Designing a minibinder for an AbiEi family antitoxin

The target is a type IV toxin-antitoxin system AbiEi family antitoxin domain-containing protein from Lacticaseibacillus.

Target sequence: MKRVREGRAMQPIDSIFNRGLFTTQMAYEAGLSKRDLKAALTDGLITKMTRGVYARAGMPYDIYAMIALIYPNGIFAKMSALALYDMTDELPKHIDMAFPNGYSNKNLVSHQIKPFRQQPDRLMLGLTEVTTTSGATVTVYSPTRTLLDIWDDPQIDTAVRLEALKEYMSRFRSSQSDRELMHFKNKLYANSTIDYALEVLV

Starting binder: MSEEEEVEQILRALVEIMEDVGAEGYFELFYDVKEKIPWARPVSSSKGGEEELERDPQNPNVYVLRVRIRRRRR

The predicted pose of the binder on its target:
């Protein structure tokens, strides 16, 4: 794309505003000053979503991008992870996120976020990233960790678990994921029946 | 429950999240039934319109809800 420059290299500001959402830190890293942010707010170019999170006027953003910026310590889990991987036909009814034990309930201001609290040695197993449809990178549990988490959750319908397992088998299963499954199962869900379910659906 | 009713529940839940975290202003909320991901877009104003769920006339898979979000901090 050709552009008219003011004697400096193009600022990365356009790429930030093209996302629809950004943090104060992202703005500073892109070369915006605190004064620039105040001017953009005054001019109606951006709006404040919450402390430290801004939205660009007229630019769409998806819910997962929004939640990830508002709750940066959270990890998308269970039904939300299934949705991010397109492993379920179920429509989302809330946002499932894992948080450390001791993460304050005051920080979870919305009841639409259903927390899944974990001790540190359990919390960090199976972290990965996905790019959402709006181009944001979010932290989510791997398909293998997600499958294990939902398999032991009695509130998740059997039909949902079986469809997720089927999707896992066809789209995500590999020798690496089999090693990951064994490791996570032994650490998190030693008595899980997922091993048996994997053999039956072969 | 109908698809339209489920989509409205999803978009109303998004409104609740946005209210809870302190968002204010006018927004268009979207849901594409094939992507299964709610979207939001801030807009400059929506004057006099009823907050009703509509289909996007250019994309039958997409529902739109126009809302004004006021802060509930009190």
């Amino acid at each position: 794309m050709k552009r008219v420059r003011e004697g400096r290299a193009m600022q990365p500001i356009d790429s930030i505003f093209n996302r629809g959402l950004f943090t104060t830190q992202m703005a500073y890293e892109a070369g915006l000053s605190k004064r620039d942010l105040k001017a953009a707010l005054t001019d109606g170019l951006i709006t404040k979503m919450t402390r430290g999170v801004y939205a660009r006027a007229g630019m769409p953003y998806d819910i997962y991008a929004m939640i990830a910026l508002i709750y940066p310590n959270g990890i998308f889990a269970k039904m939300s992870a299934l949705a991010l991987y397109d492993m379920t036909d179920e429509l989302p009814k809330h946002i499932d996120m894992a948080f450390p034990n001791g993460y304050s309930n005051k920080n979870l201001v919305s009841h639409q976020i259903k927390p899944f609290r974990q001790q540190p040695d359990r919390l960090m197993l199976g972290l990965t990233e996905v790019t959402t449809t709006s181009g944001a990178t979010v932290t989510v549990y791997s398909p293998t960790r997600t499958l294990l988490d939902i398999w032991d959750d009695p509130q998740i319908d059997t039909a949902v678990r079986l469809e997720a397992l089927k999707e896992y088998m066809s789209r995500f299963r590999s020798s690496q994921s089999d090693r990951e499954l064994m490791h996570f199962k032994n650490k998190l869900y030693a008595n899980s029946t997922i091993d048996y379910a994997l053999e039956v659906l072969v | 429950m109908s698809e339209e009713e489920e989509v409205e529940q999803i978009l109303r839940a998004l409104v609740e999240i946005m209210e809870d975290v302190g968002a204010e202003g006018y927004f268009e909320l979207f849901y594409d039934v094939k992507e299964k991901i709610p979207w939001a877009r801030p807009v400059s104003s929506s004057k006099g319109g009823e907050e009703e769920l509509e289909r996007d006339p250019q994309n039958p898979n997409v529902y739109v809800l126009r809302v004004r979000i006021r802060r509930r901090r009190r």

All structures here are computed, and every verdict on binding is a prediction rather than a measurement.

The first candidate, G22->E + I37->L, is predicted to bind worse than the starting design, our initial baseline. Binder loop position 22 only grazes the target's M49 with either residue. At 37, leucine keeps the contact with target D62 but trades Y64 for T133, and the binder's I17 slips off target I67. Either replacement could be responsible.

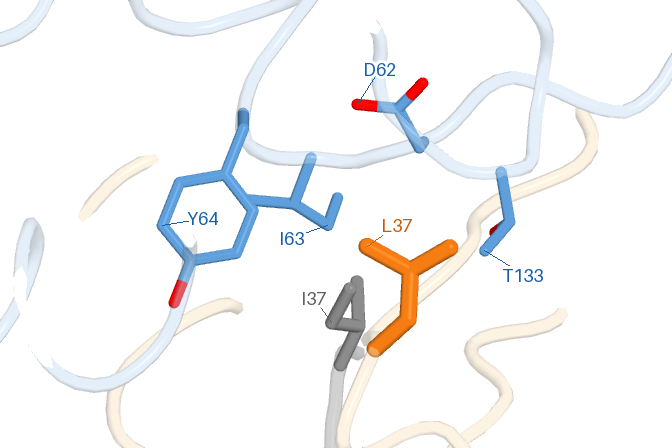
I37->L near target D62, Y64 and T133, with the old side chain in gray, the new one in orange and target residues in blue. Here and below, any dashes link polar atoms that lie close in one sampled model; some don't hold up in repeat predictions, and the text doesn't count them.

The I17->Y + R41->Q candidate falls far below the baseline in predicted binding, with no reliable bound structure. In the baseline, I17 on the binder's first helix meets target I67 and Q112, while R41 on its second strand lies along G58, M59 and P60. Tyrosine may be too bulky for the first site.

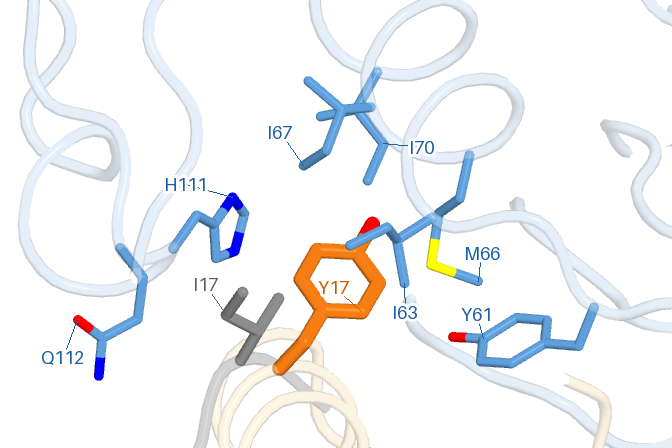
I17->Y beside target M66, I67 and Q112.

Binding after I17->A + I37->L is predicted to drop sharply, and the model cannot place the binder with confidence. I37->L did less harm in its earlier pairing, so suspicion falls on alanine, which would leave much of I17's space against the target empty.

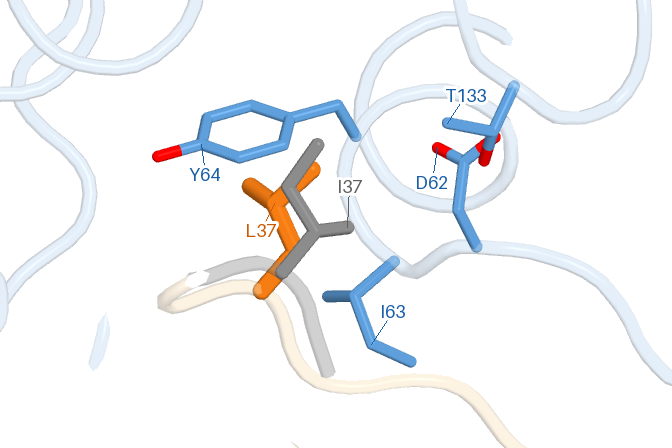
I37->L beside target D62, Y64 and T133.

For A23->S + A40->F, the computed verdict is neutral, so the baseline stays. Serine in the binder's loop adds a hydrogen bond to the backbone of target M49. Phenylalanine on the second strand keeps the backbone bond to target Y61 and reaches M49 and M66. Meanwhile, the binder's W39 loses target T133 and S134, and its I17 loses I67, so gains and losses may cancel.

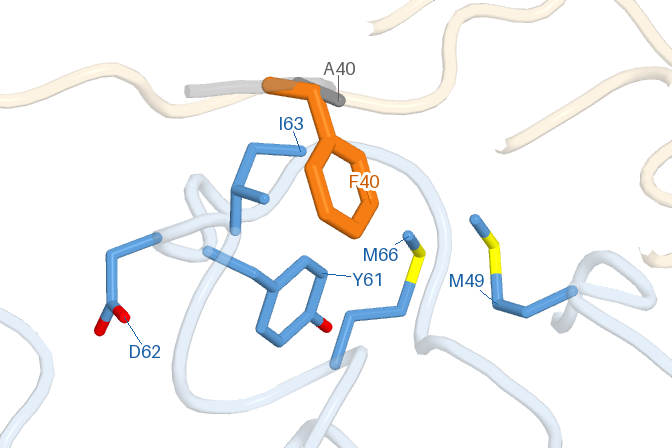
A40->F among target M49, Y61 and M66.

Introducing I10->E + K36->Q is expected to lower binding severely, and no dependable pose emerges. I10, on the binder's first helix, normally rests against target L91, and the loop residue K36 forms a salt bridge with target D89. The pair puts a charge against a greasy side chain and removes a favorable one, both plausible costs.

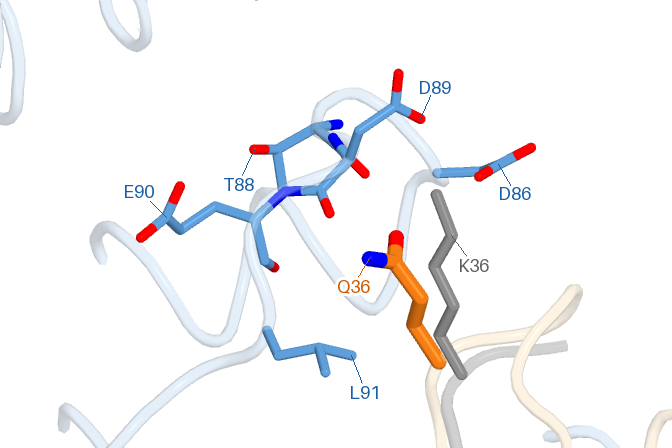
K36->Q near target D86 and D89.

D20->L + I37->M versus the baseline gives a large predicted advantage to the baseline. The binder's D20, late in the first helix, touches target V109 and hydrogen-bonds to S110, a bond that leucine's side chain cannot make. Methionine replaces the branched isoleucine against target D62 and Y64. With no trustworthy pose, the two effects cannot be separated.

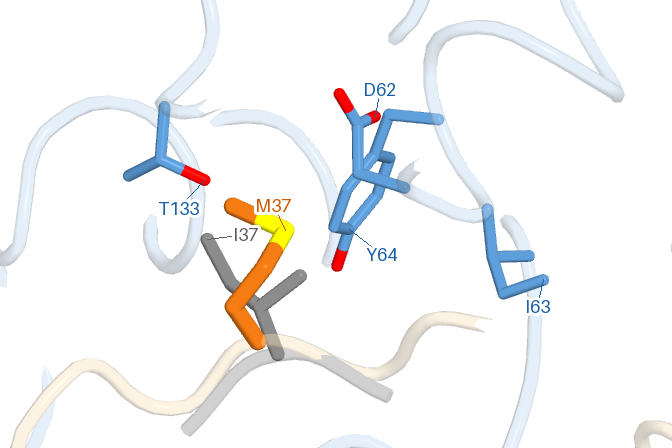
I37->M beside target D62 and Y64.

K36->E + R41->E makes the binder far worse in the prediction, leaving its placement uncertain. Both replacements turn a positive charge negative. Glutamate at 36 would face the target's acidic D86 and D89, so repulsion is a likely contributor.

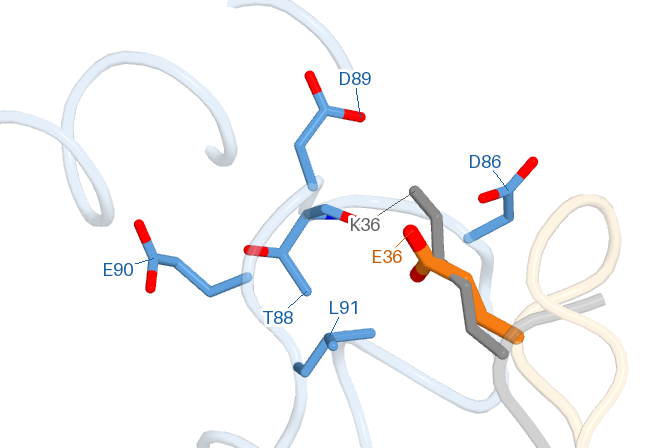
K36->E near target D86, D89 and E90.

The I10->V + Y31->R candidate underperforms the baseline by a wide computed margin and has no convincing pose. The binder's I10 and Y31, the latter on the first strand, both cover target L91. Shortening one and charging the other could strip away that hydrophobic cover.

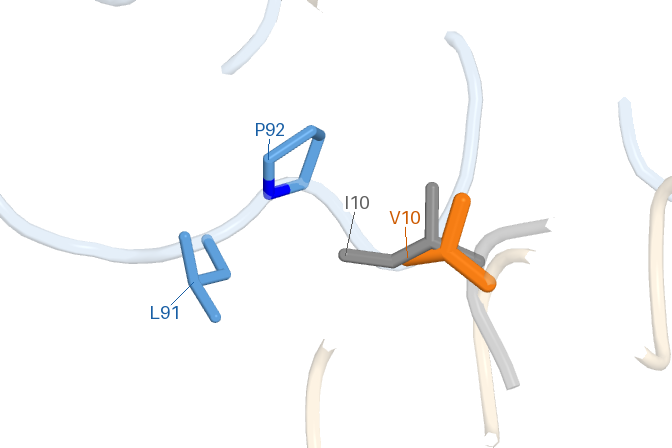
I10->V near target L91 and P92, with the candidate overlaid on the baseline's pose.

Predicted binding after G22->P + P42->A is reduced. Proline at 22 only brushes target M49 and T50. At 42, on the binder's second strand, alanine keeps the backbone hydrogen bond to target G58 but loses the proline ring's contacts with T47, A57 and Y61. That lost packing is a plausible cause, though proline may also strain the loop at 22.

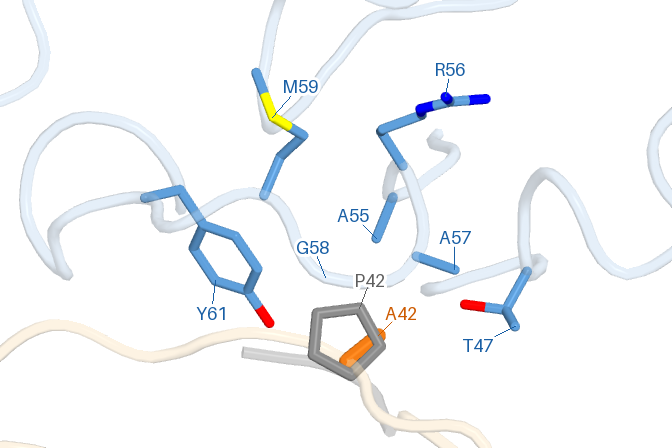
P42->A near target T47, A57, G58 and Y61.

For A13->L + Y31->S, the computed verdict is a heavy loss, with no well-defined complex. A13, on the binder's first helix, has only slight contact with target Q112, whereas serine at 31 gives up the aromatic ring against target L91. Both candidates altering Y31 fare badly, which suggests that the ring matters, although neither isolates it.

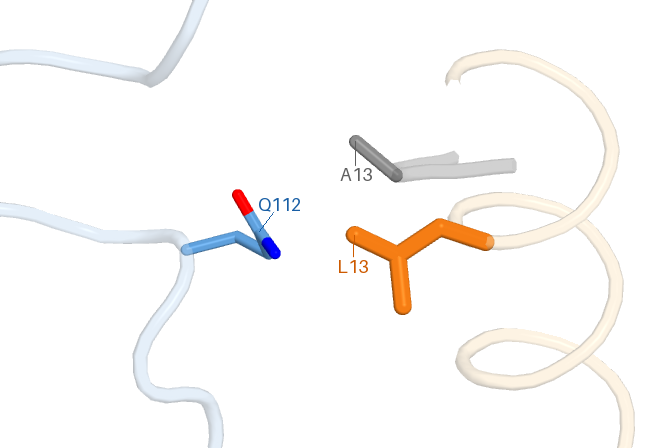
A13->L beside target Q112, with the candidate overlaid on the baseline's pose.

Introducing A23->S + W39->Y is expected to raise binding, and this pair becomes the baseline. Serine again adds its hydrogen bond to the backbone of target M49. Tyrosine on the binder's second strand retains target P60 and D62 but loses tryptophan's contacts with Y61, T133 and S134. The new bond may help, but the contacts do not explain why the smaller ring would.

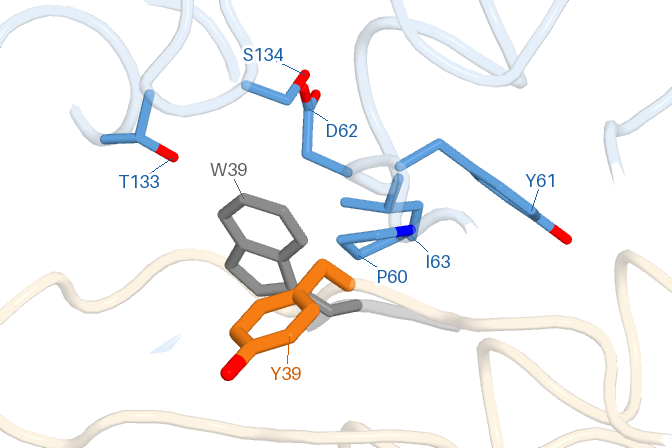
W39->Y among target P60, D62, T133 and S134.

R41->E + P42->I versus the new baseline strongly favors the baseline in the prediction, and the candidate finds no credible pose. The pair reverses the charge lying along target G58 to P60 and removes the ring that fits against T47, A57 and Y61. Every candidate replacing the binder's R41 does very poorly, though always with a second replacement present.

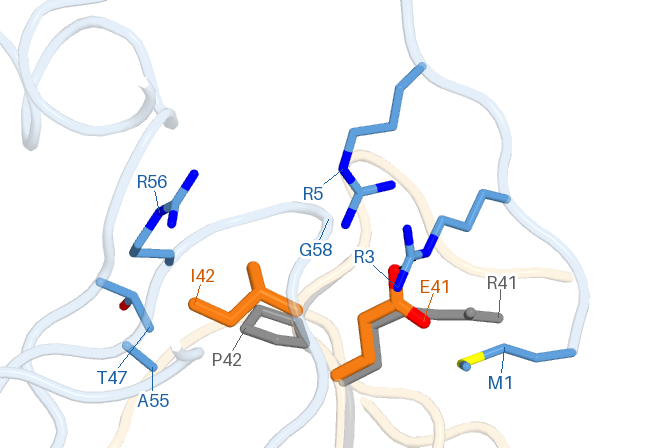
R41->E + P42->I near target T47, R56 and G58.

Q9->R + A13->M is predicted to make the binder better, and both replacements are carried forward. These positions on the first helix previously made only glancing contact with the target. Arginine now lies against target K93 and hydrogen-bonds to the backbone of P92, while methionine reaches H94, I95 and Q112. The binder's D20 also gains a bond to the backbone of target H111. Long, flexible side chains seem to bridge a gap here, though the credit cannot be divided.

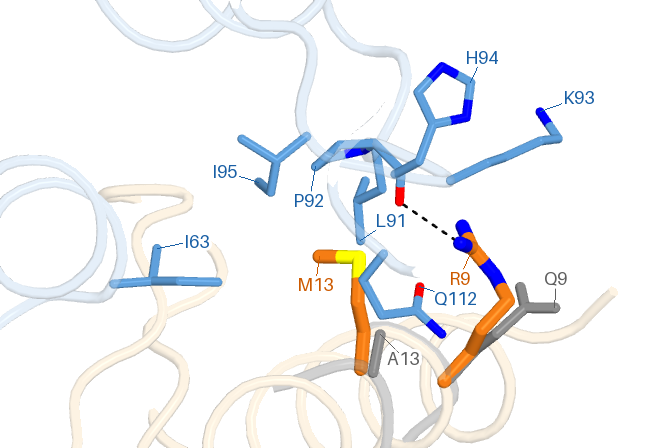
Q9->R + A13->M against target P92, K93, H94, I95 and Q112.

The E16->P + Y39->P candidate trails the baseline badly in computed binding and cannot be positioned reliably. In the current baseline, the binder's E16 touches target Q112, and its Y39 lies against Y61 and D62 while hydrogen-bonding to T133 and the backbone of S134. Proline would forfeit those bonds and, lacking a backbone NH, could disrupt both helix and strand.

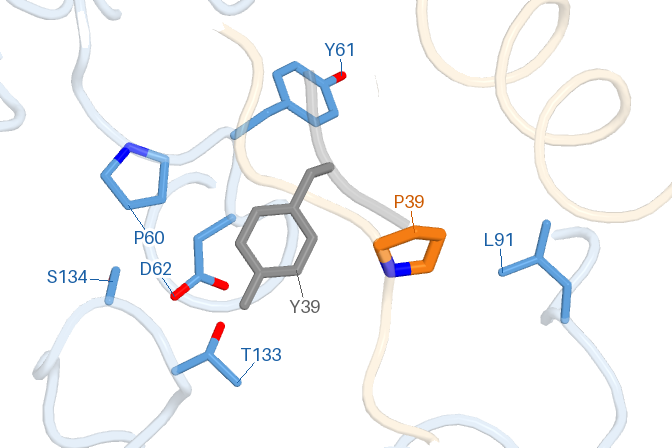
Y39->P near target Y61, D62, T133 and S134.

Modelled binding after I17->H + A40->Q is greatly reduced, with the pose left unresolved. The binder's I17 now sits against target M66 and Q112, and its A40 against Y61. Both replacements bring polar groups into largely hydrophobic surroundings, which is probably costly.

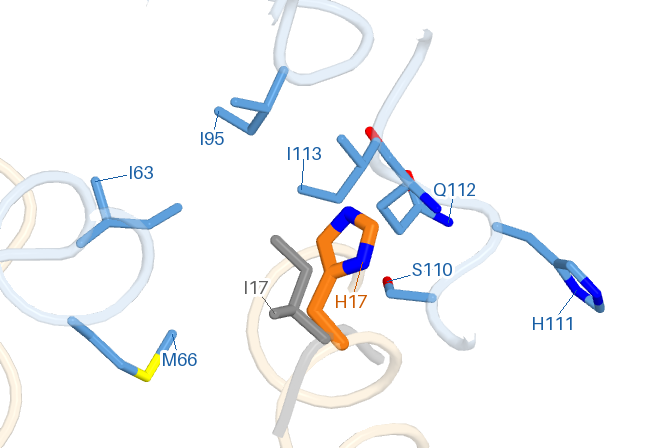
I17->H near target I63, M66 and Q112, with the candidate overlaid on the baseline's pose.

For V21->I + Y39->F, the predicted verdict is a draw, and neither is kept. At the end of the binder's first helix, isoleucine preserves valine's contacts with target T50 and I70. Phenylalanine stays against target Y61 and D62 but loses the hydrogen bonds to T133 and S134. The ring at 39 may therefore matter more than its hydroxyl.

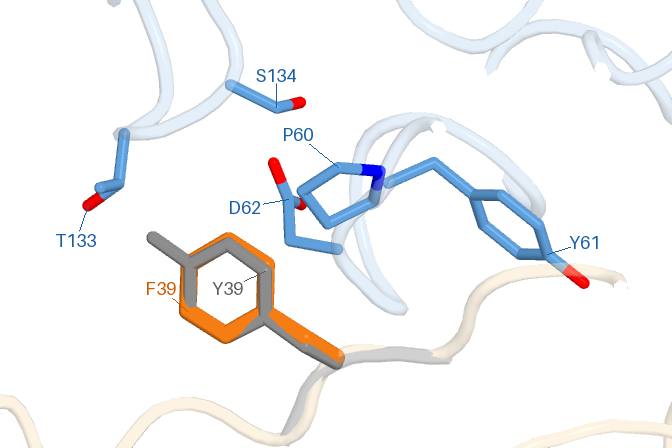
Y39->F beside target Y61, D62 and T133.

Introducing I10->V + D20->S is expected to leave binding about the same, so the baseline stands. Valine still touches target L91 and P92. Serine lies against target V109 and S110 without aspartate's hydrogen bonds to S110 and H111, so those bonds appear dispensable. The tolerance of valine also points toward Y31->R as the trouble in the earlier pair, although the baseline has since changed.

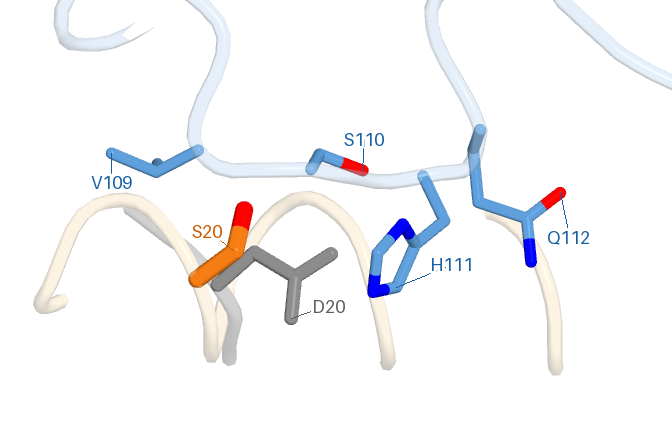
D20->S beside target V109, S110 and H111.

The best design overall carries Q9->R + A13->M + A23->S + W39->Y. It is predicted to bind far better than the start, with a confidently modelled interface.

Final binder: MSEEEEVERILRMLVEIMEDVGSEGYFELFYDVKEKIPYARPVSSSKGGEEELERDPQNPNVYVLRVRIRRRRR

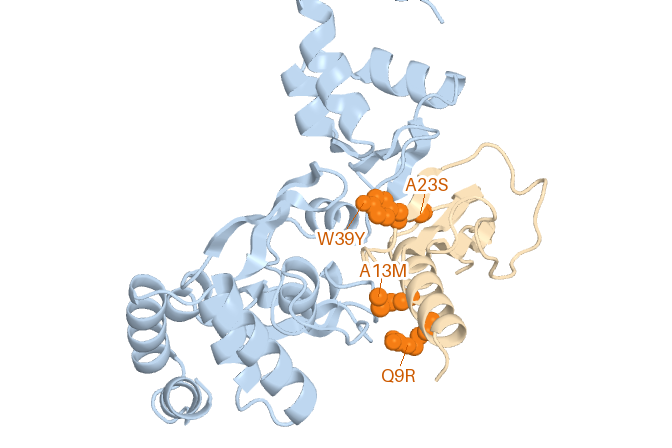
The final complex, with the target in pale blue, the binder in pale orange and side chains that differ from the start as orange spheres.

For this target, the predictions favor a hydrophobic helix face beside a strand that hydrogen-bonds to the backbone at target G58, Y61 and I63. On the helix, that means isoleucine at binder position 17, with L14 and M18 beside it against target M66, and a branched hydrophobic residue at 10 and 21. Arginine at 9 together with methionine at 13 extends the contact over target P92 to I95. Elsewhere on the binder, the predictions favor tyrosine at 31 over target L91, lysine at 36 facing D86 and D89, and serine at 23 paired with tyrosine at 39, where phenylalanine also seems acceptable. I37, R41 and P42 look worth keeping.

Since all replacements came in pairs, the warnings are inferences. The predictions argue against tiny, bulky or polar residues at binder position 17, acidic ones at 10, 36 or 41, losing the ring at 31 or 42, and new prolines within the helix or strand.